# Mutating an antibody Fv against a Pseudomonadota phage protein

The target was a phage protein from Pseudomonadota, possibly a single domain of it: MNKKPPKSYMSEEEREKLRARGISQNNIYVFESRAADKANDDKTSWEWLAMAELPAPALLGLKKRCGAQFIRDMGFPTRRADAEYGQDWLDRDIIIASVPF

The starting Fv, numbered sequentially along each chain, was: VH: EVQLVQSGAEVKKPGASVKVSCKASGYDFTYFNIHWVRQAPGQGLEWIGYINPNDGDTTYRRKFQGRVTMTADTSTSTVYMELSSLRSEDTAVYYCARGHPLFLKLDYWGQGTLVTVSS VL: DVQVTQSPSSLSASVGDRVTITCRSSQSSYNFFGEDALSWYLHKPGKAPQLLIYEASTRASGVPDRFSGSGSGTDFTLTISSLQPEDFATYYCQQDYNDIYTFGQGTKVEIK

Structure prediction before any mutation:
Amino acid sequence: MNKKPPKSYMSEEEREKLRARGISQNNIYVFESRAADKANDDKTSWEWLAMAELPAPALLGLKKRCGAQFIRDMGFPTRRADAEYGQDWLDRDIIIASVPF
Amino acid sequence: EVQLVQSGAEVKKPGASVKVSCKASGYDFTYFNIHWVRQAPGQGLEWIGYINPNDGDTTYRRKFQGRVTMTADTSTSTVYMELSSLRSEDTAVYYCARGHPLFLKLDYWGQGTLVTVSS
Amino acid sequence: DVQVTQSPSSLSASVGDRVTITCRSSQSSYNFFGEDALSWYLHKPGKAPQLLIYEASTRASGVPDRFSGSGSGTDFTLTISSLQPEDFATYYCQQDYNDIYTFGQGTKVEIK
């Protein structure tokens, strides 16, 4: 699944500074994504984001903004959303809040 | 390299509809949303809504619900915004903008389309 | 709906001045990474808006170092450390709250 990391636009020194600050591996993936985005490498940026284990509400929001097939194609980890919404959540129309304020 | 190119200026009468196009190039059209934002004379920026080009899903500001329709044509990488039942208050420059679905930013903008509604 | 209010509504400054603009929202809003869902834009007459800052403090691609964003929660600041002639513009903050984008009313920066 996650055999080869995407191209990095960050130096090892920059990554080490983040680790020294106690930044989690998931957040380091997000920093890598921002660096690729700044370089206008959208595919690499999304590949880095897809390595992050997002909270369940975040993946549901991403489904709304990009669609279920996008989540499947990019390979986002779904463990947290599976636990929260059920294993088939990508295939269902989930109406979590029909009247938000 | 990323470009959003909009259709030309429009002059309309009250009660008519207008359809503005936004052609995207230089990036994968399916990685991002397209938002619409307008600015009436002497006013600030006003967000209208966005479309997910992958499945055509939309979100509109409540004020525009029922009057605005956004559609996407992935074969031409083009989004359309149609605003109906036009009033003089709808006179504005209409912009499309590329929205990042996770970083929540509007990073590239079209050149704007002036829509004039004259009574 | 979220209210987003900027201060001041306008200001005049000289080239080289440090300029500070504030943005206050009625609600906190965070993206999926725990960063504030707050952006800053520059808008000149006859041109498209330009993204300056997102996630409260992250500078967008190609934006000069003199632009910086700070703050968190409901109170945010855009700072221009040394105002340049090309910085004459109206500045907008914008918050994404529950998938609805709201702009502040704008701050017009005029060069003396």
């Amino acid at each position: 699944m996650n055999k080869k990391p995407p191209k990095s636009y960050m130096s090892e020194e920059e990554r080490e500074k983040l680790r020294a600050r106690g930044i989690s591996q998931n957040n380091i993936y997000v920093f890598e994504s921002r660096a690729a985005d700044k370089a206008n490498d959208d595919k690499t940026s999304w590949e880095w984001l897809a390595m992050a284990e997002l909270p369940a509400p975040a993946l549901l929001g991403l489904k709304k903004r990009c669609g279920a097939q996008f989540i499947r194609d990019m390979g986002f980890p779904t463990r947290r959303a599976d636990a929260e919404y059920g294993q088939d959540w990508l295939d269902r129309d989930i109406i979590i809040a029909s009247v938000p304020f | 390299e990323v470009q959003l190119v909009q259709s030309g200026a429009e002059v309309k009468k009250p009660g008519a509809s207008v359809k503005v196009s936004c052609k995207a190039s230089g990036y994968d059209f399916t990685y991002f949303n397209i938002h619409w934002v307008r600015q009436a004379p002497g006013q600030g920026l006003e967000w209208i809504g966005y479309i997910n080009p992958n499945d055509g899903d939309t979100t509109y500001r409540r004020k525009f619900q029922g009057r605005v329709t956004m559609t996407a044509d992935t074969s031409t990488s083009t989004v359309y915004m149609e605003l109906s039942s036009l009033r003089s208050e709808d006179t504005a420059v209409y912009y499309c903008a590329r929205g990042h679905p996770l970083f929540l930013k509007l990073d590239y903008w079209g050149q704007g389309t002036l829509v004039t509604v004259s009574s | 709906d979220v209210q987003v209010t900027q201060s001041p509504s306008s200001l005049s400054a000289s080239v080289g001045d440090r300029v500070t603009i504030t943005c206050r929202s009625s609600q906190s809003s965070y993206n999926f990474f725990g960063e504030d869902a707050l952006s800053w834009y520059l808008h000149k007459p006859g041109k498209a808006p330009q993204l300056l800052i997102y996630e409260a403090s992250t500078r967008a691609s190609g934006v000069p170092d003199r632009f910086s964003g700070s703050g968190s929660g409901t109170d945010f600041t855009l700072t221009i450390s040394s105002l340049q002639p090309e910085d004459f513009a109206t500045y907008y903050c914008q918050q994404d709250y529950n998938d609805i984008y709201t702009f502040g009313q704008g701050t017009k920066v005029e060069i003396k």

All structures and binding outcomes here came from computation, and none was measured.

## Mutant 1: VH T30L, N52I, D55K and H100N

In the starting Fv, VH Asn52 lay against target Arg65 and Cys66, and VH His100 against target Trp46. VH Thr30 and Asp55 only grazed target Phe70 and Gly67, respectively. With all four replaced, the mutant ranked higher and became the reference, the design carried forward.

The pose shifted. VH Ile52 added target Gly67 to its contacts, while VH Leu30, Lys55 and Asn100 only brushed the target. No single mutation could be credited.

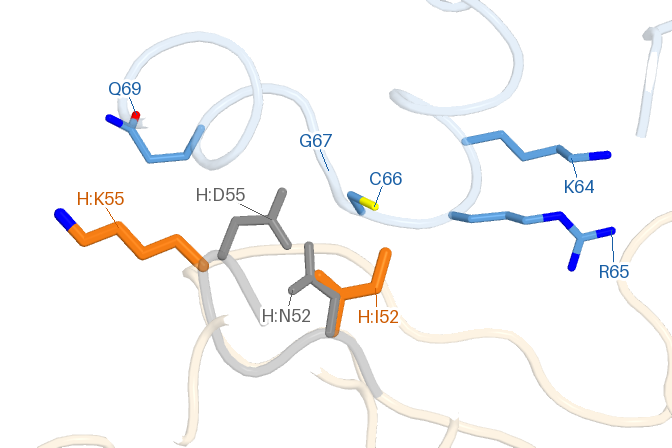
VH N52I and D55K near target Arg65, Cys66, Gly67 and Gln69, with the old binder overlaid on the new pose (old side chains gray, new orange, target blue). Here and below, any dashes link polar atoms that lie close in one sampled model; the text goes by what most predictions agree on, which may be fewer bonds.

## Mutant 2: VH I52F and P101L

VH Ile52 touched target Arg65 through Gly67, and VH Pro101 sat against target Trp46 and Cys66. Predicted affinity decreased sharply. VH Phe52 met target Cys66 and Phe70, VH Leu101 met target Trp46 and Arg65, and VH Asn33 lost its hydrogen bond to the target Arg65 backbone. Removing proline may also have loosened CDR-H3.

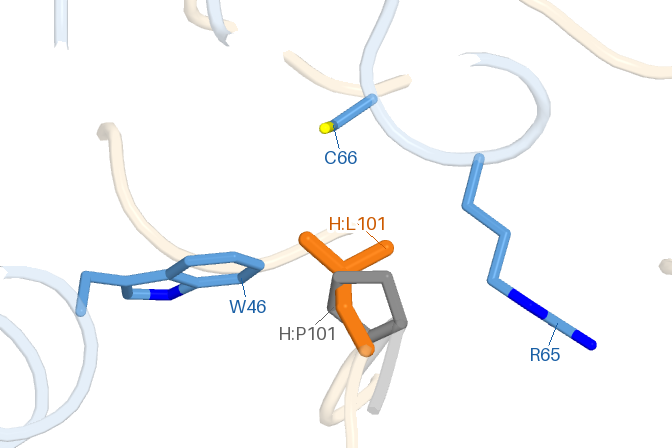
VH P101L beside target Trp46, Arg65 and Cys66.

## Mutant 3: VH I52L

This mutation swapped VH Ile52, lying along target Arg65 through Gly67, for its isomer. The mutant was inferior by the score. Leucine kept target Arg65 and Cys66 but missed Gly67, and VH Asn54 left target Gln69, suggesting that shape mattered beyond hydrophobicity.

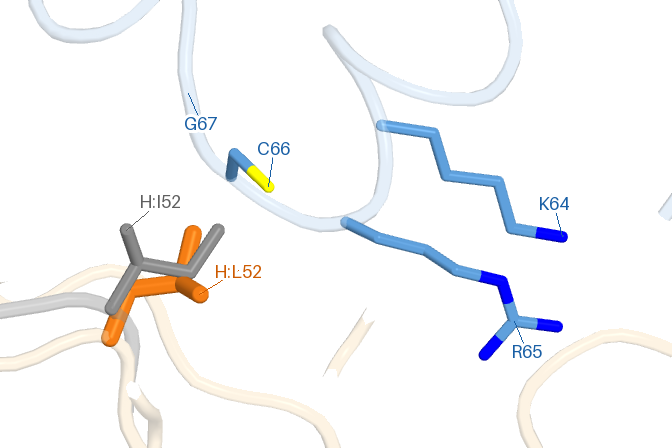
VH I52L with target Lys64 through Gly67.

## Mutant 4: VH Y31E

VH Tyr31 spanned target Asp42, Lys43, Trp46 and Phe70, and its backbone hydrogen-bonded to that tryptophan. The glutamate mutant ranked far lower. Only the packing against target Trp46 and Phe70 survived. A carboxylate probably covered this aromatic patch poorly and may have been repelled by target Asp42.

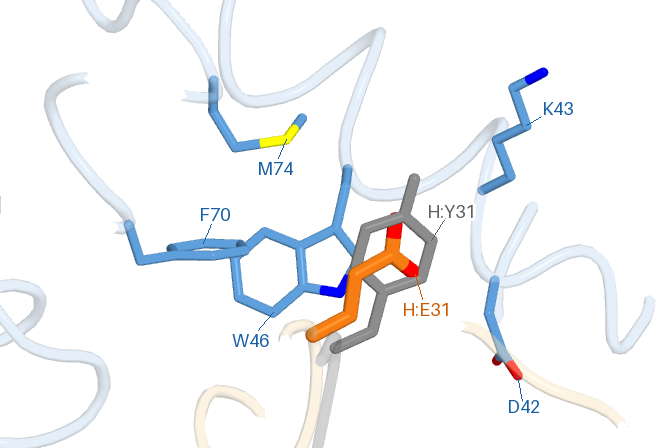
VH Y31E among target Asp42, Lys43, Trp46 and Phe70.

## Mutant 5: VL F32N

VL Phe32 nestled among target Leu49, Leu54, Leu62 and Phe101. With asparagine there, the Fv underperformed heavily in silico. Of those four, it retained only Leu62, and a new hydrogen bond to target Arg65 apparently could not repay the lost hydrophobic burial.

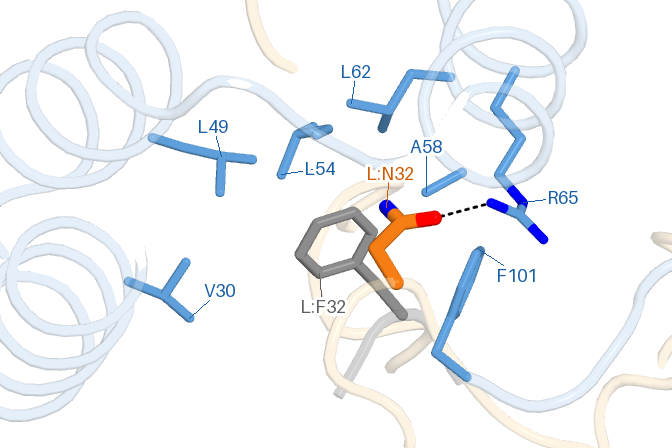
VL F32N with target Leu49, Leu54, Leu62, Arg65 and Phe101.

## Mutant 6: VH F32H

VH Phe32 rested against target Asp42. Histidine was superior by the score, making this mutant the reference. The new ring touched the same aspartate, and hydrogen bonds appeared from VH Thr59 to target Lys64 and from VH Asn100 to target Asp37. A polar ring likely suited the neighboring carboxylate better.

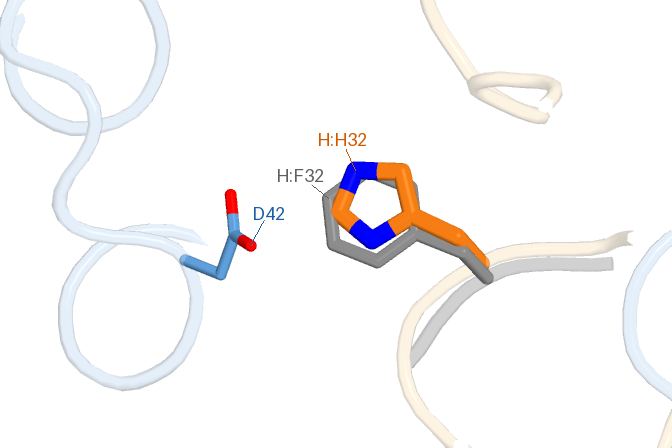
VH F32H beside target Asp42.

## Mutant 7: VL Y30F

VL Tyr30 only skimmed target Phe101. Removing its hydroxyl left predicted affinity essentially unchanged, and the reference stayed. Phenylalanine made the same marginal contact, so the hydroxyl seemed to contribute little.

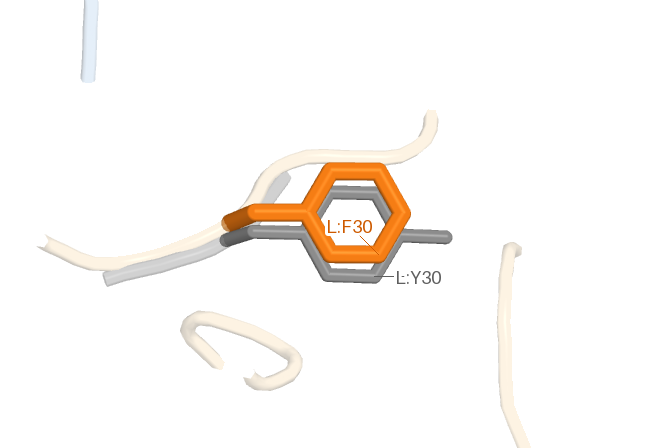
VL Y30F, with no target residue near enough to draw.

## Mutant 8: VH K55D and VL Y30R

In this reference, VH Lys55 leaned on target Gln69, while VL Tyr30 remained peripheral. The double mutant ranked lower. VH Asp55 merely grazed target Gly67 and Ala68, as VL Arg30 did target Pro100 and Phe101. Losing target Gln69 was a plausible cost, though neither mutation was isolated.

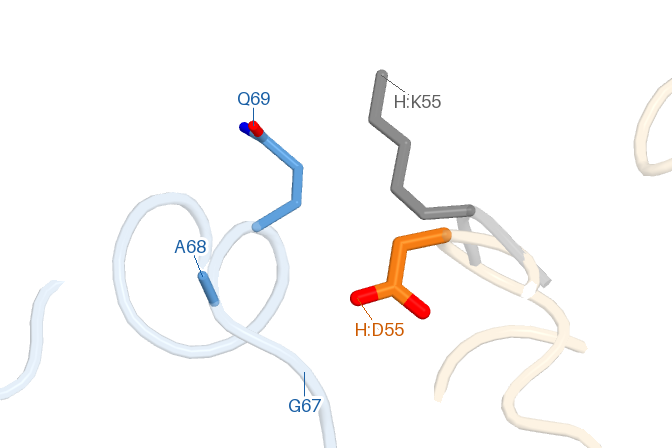
VH K55D near target Gly67, Ala68 and Gln69.

## Mutant 9: VH Y27H, Y31A, L104I and VL N98R

VH Tyr27 brushed target Asp42, VH Tyr31 covered its aromatic patch, and VH Leu104 touched target Arg65 and Phe101. VL Asn98 contacted target Ser98 and hydrogen-bonded to the target Val99 backbone. This mutant was expected to be a weaker binder.

VH His27 and VL Arg98 found no steady partner, VH Ile104 hardly reached target Arg65, and VH Ala31 kept only target Trp46 and Phe70. Any of these losses could have contributed.

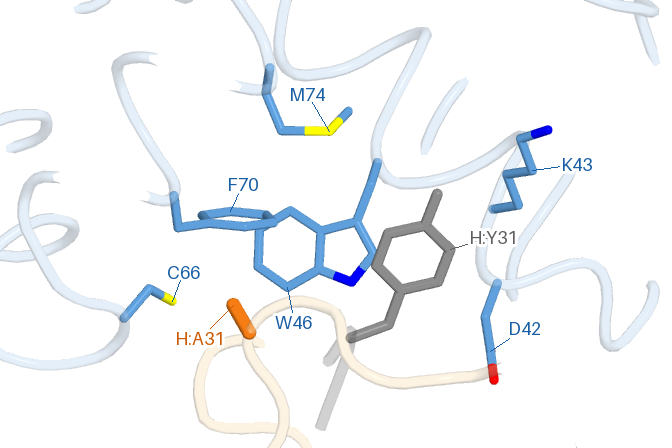
VH Y31A facing target Asp42, Lys43, Trp46 and Phe70.

## Mutant 10: VH F103N and VL Y30F

VH Phe103 lay against two charged target residues, Arg34 and Asp37, and VL Tyr30 skimmed target Phe101. Predicted affinity increased, and both mutations entered the reference.

VH Asn103 hydrogen-bonded to target Asp37, and VH Lys105 to target Asn40, while VL Phe30 stayed marginal. Since VL Y30F alone had been neutral, VH F103N probably drove the gain by giving the carboxylate a hydrogen-bond donor.

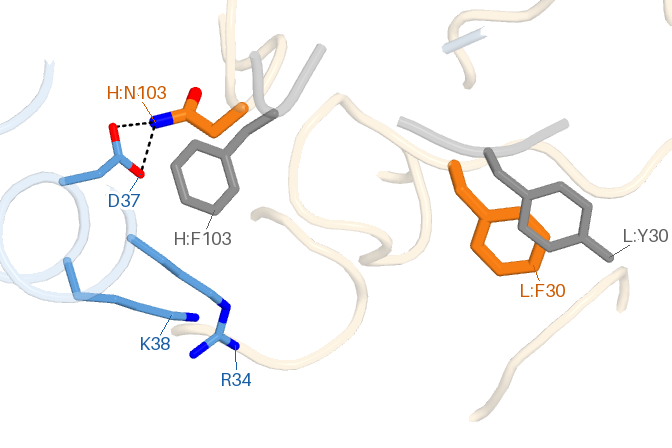
VH F103N and VL Y30F, with target Arg34, Asp37 and Lys38.

## Mutant 11: VH Y31G, K55D, N103F and K105R

VH Tyr31 covered target Lys43, Trp46 and Phe70, while VH Lys55, Asn103 and Lys105 engaged target Gln69, Asp37 and Asn40, respectively. The combination underperformed in silico.

VH Gly31 made only faint contacts, and VH Phe103 could not hydrogen-bond to target Asp37. Those losses apparently outweighed a salt bridge from VH Arg105 to target Asp37 and a hydrogen bond from VH Asp55 to the target Ala68 backbone.

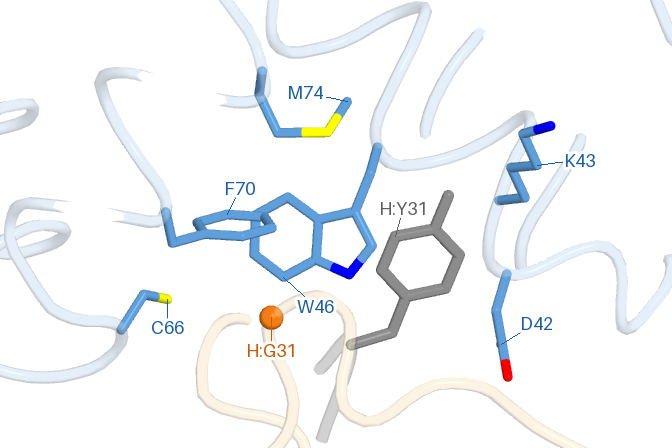
VH Y31G near target Lys43, Trp46, Cys66 and Phe70.

## Mutant 12: VH Y31G, N33E, N103F and L104I

VH Asn33 hydrogen-bonded to the backbone of target Arg65, a residue VH Leu104 also touched. VH Tyr31 and Asn103 held the aromatic patch and target Asp37. Replacing all four gave a mutant that ranked much lower.

The pose moved, and VH Glu33 formed a salt bridge with target Arg65. However, VH Gly31 and Ile104 scarcely reached the target, and VH Phe103 met target Arg34 and Asp37 without a hydrogen bond. One added charge pair seemingly could not compensate.

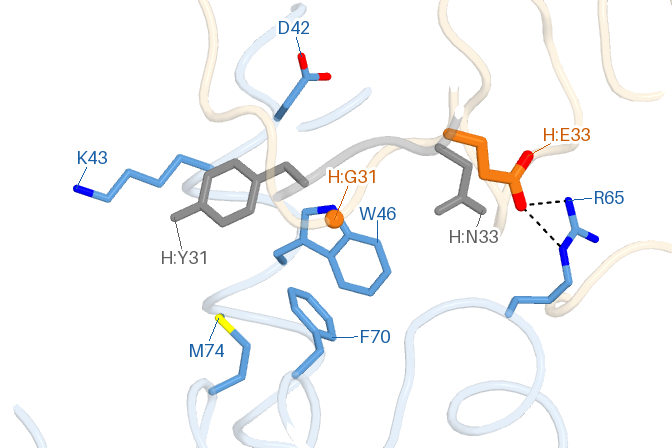
VH Y31G and N33E with target Trp46, Arg65 and Phe70.

## Mutant 13: VH K55S, L102P and VL N31Q, S61D

VH Lys55 touched target Gln69, and VH Leu102 touched target Trp46 and Leu49. VL Asn31 and Ser61 grazed target Phe101 and Asn40, respectively. Predicted affinity decreased.

VH Pro102 kept leucine's partners and VL Asp61 paired with target Lys38, but VH Ser55 and VL Gln31 had no lasting contact. The hydrogen bonds from VH Asn100 and Lys105 also vanished, possibly adding to the decline.

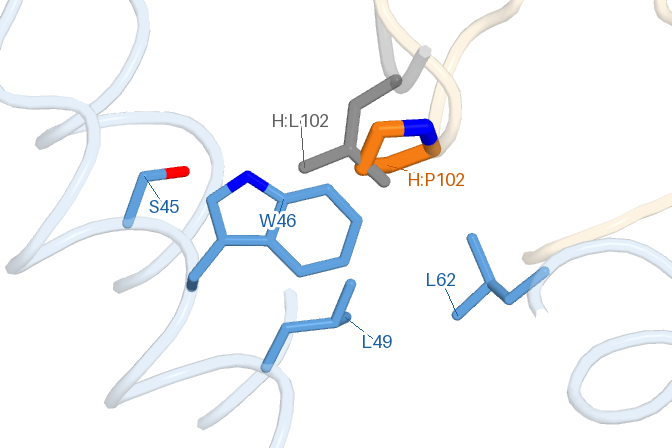
VH L102P beside target Ser45, Trp46, Leu49 and Leu62.

## Mutant 14: VH N103Y and VL F33N, S61Y, N98F

VH Asn103 bonded to target Asp37, and VL Phe33 lay across target Ser33, Arg34 and Asp37. VL Ser61 brushed target Asn40, and VL Asn98 held target Ser98 and Val99. By the score, this mutant was far inferior.

VH Tyr103 hydrogen-bonded to target Ser33 and the Arg34 backbone, VL Tyr61 met target Ala39 and Asn40, and VL Phe98 met target Pro100 and Phe101. VL Asn33, however, nearly lost touch with the target helix, one possible cause among several.

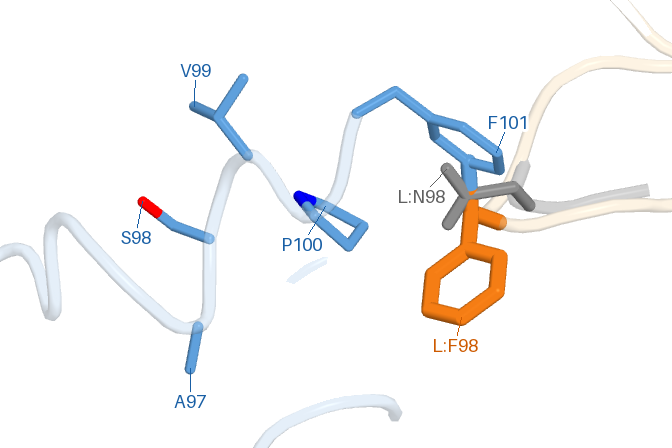
VL N98F along target Ala97 through Phe101.

## Mutant 15: VH I52W

VH Ile52 now contacted target Arg65 and Cys66. Tryptophan ranked about level with it and was not adopted. The indole reached target Phe70 and hydrogen-bonded to the target Cys66 backbone, while VH Asn33 and Asn100 lost their hydrogen bonds. A large ring was thus tolerated, with gains and losses apparently cancelling.

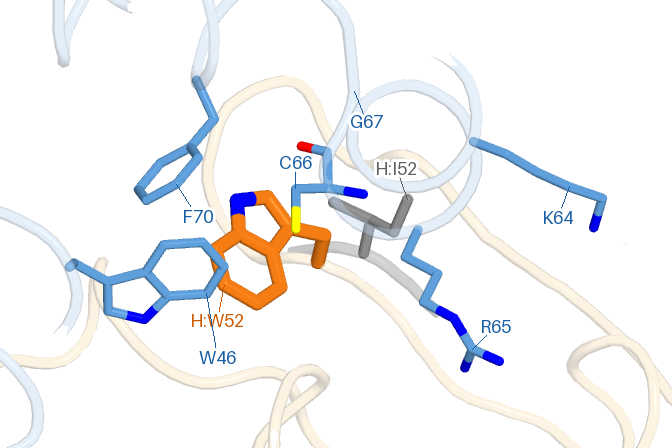
VH I52W near target Arg65, Cys66 and Phe70.

## Mutant 16: VH P101W, L102Y, K105L and VL T58D

VH Pro101 and Leu102 both pressed against target Trp46. VH Lys105 hydrogen-bonded to target Asn40, and VL Thr58 to target Lys38. The result was expected to be a much weaker binder.

VH Trp101 kept proline's partners, VH Tyr102 left target Leu49 and bonded to target Ser45, and VH Leu105 disengaged. VL Asp58 gained salt bridges to target Arg34 and Lys38. The contacts did not clearly explain so large a drop, though the bulkier residues may have strained CDR-H3.

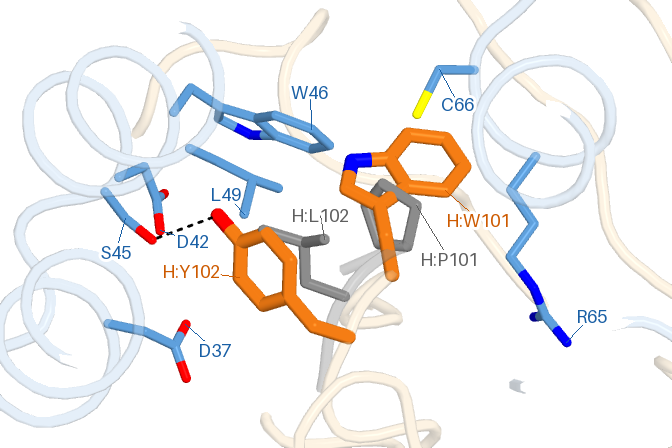
VH L102Y and P101W among target Ser45, Trp46, Leu49 and Cys66.

## Mutant 17: VH N100P and VL D96Y

VH Asn100 hydrogen-bonded to target Asp37, and VL Asp96 formed a salt bridge with target Arg65. Predicted affinity decreased steeply. VH Pro100 made no stable contact, while VL Tyr96 lay against target Arg65 and Phe101 and bonded to the latter's backbone. These contacts probably could not replace two partners for charged target residues.

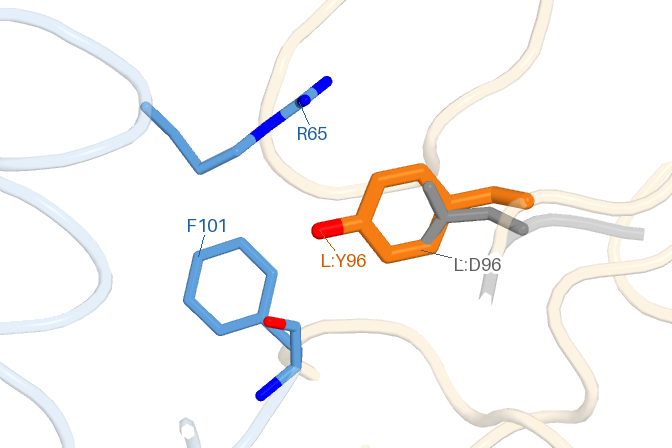
VL D96Y with target Arg65 and Phe101.

## The final design and what the predictions favored

Mutant 10 was the best overall and ranked far higher than the start, with a confidently predicted interface. It carried VH T30L, F32H, N52I, D55K, H100N and F103N, plus VL Y30F.

Final sequence: VH: EVQLVQSGAEVKKPGASVKVSCKASGYDFLYHNIHWVRQAPGQGLEWIGYIIPNKGDTTYRRKFQGRVTMTADTSTSTVYMELSSLRSEDTAVYYCARGNPLNLKLDYWGQGTLVTVSS VL: DVQVTQSPSSLSASVGDRVTITCRSSQSSFNFFGEDALSWYLHKPGKAPQLLIYEASTRASGVPDRFSGSGSGTDFTLTISSLQPEDFATYYCQQDYNDIYTFGQGTKVEIK

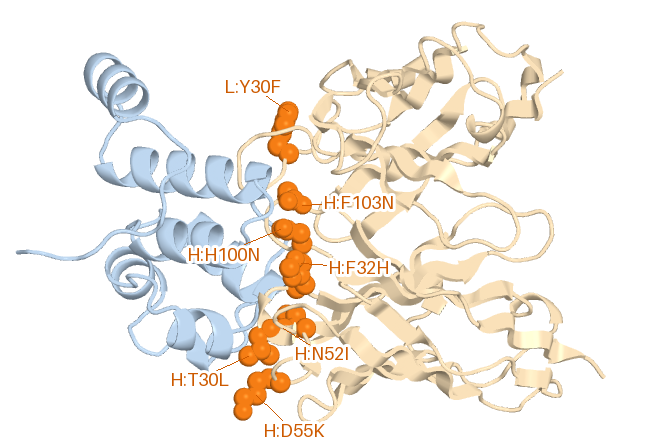
The final complex, with the target pale blue, the binder pale orange and side chains that differ from the start as orange spheres.

The predictions favored two aromatic anchors: VH Tyr31 over target Trp46 and Phe70, and VL Phe32 in the target's leucine-rich patch. Polar replacement of either was very costly. VH Pro101 and Leu102 added nonpolar contacts at target Trp46, although they were changed only in combinations. At VH position 52, isoleucine and tryptophan ranked alike, and leucine lower.

Near the target's acids, the predictions preferred hydrogen-bond donors to phenylalanine: VH His32 at target Asp42, and VH Asn103, alongside VH Asn100, at target Asp37. Combined mutants gave less direct support for keeping VH Asn33 and acidic VL Asp96 at target Arg65, the long VH Lys55 at target Gln69, and aromatic VL Phe33 against target Ser33, Arg34 and Asp37.

The changes to avoid, by these predictions, were stripping the aromatic anchors and trading established contacts for new salt bridges, which repeatedly failed to rescue mutants that had lost packing or hydrogen bonds elsewhere.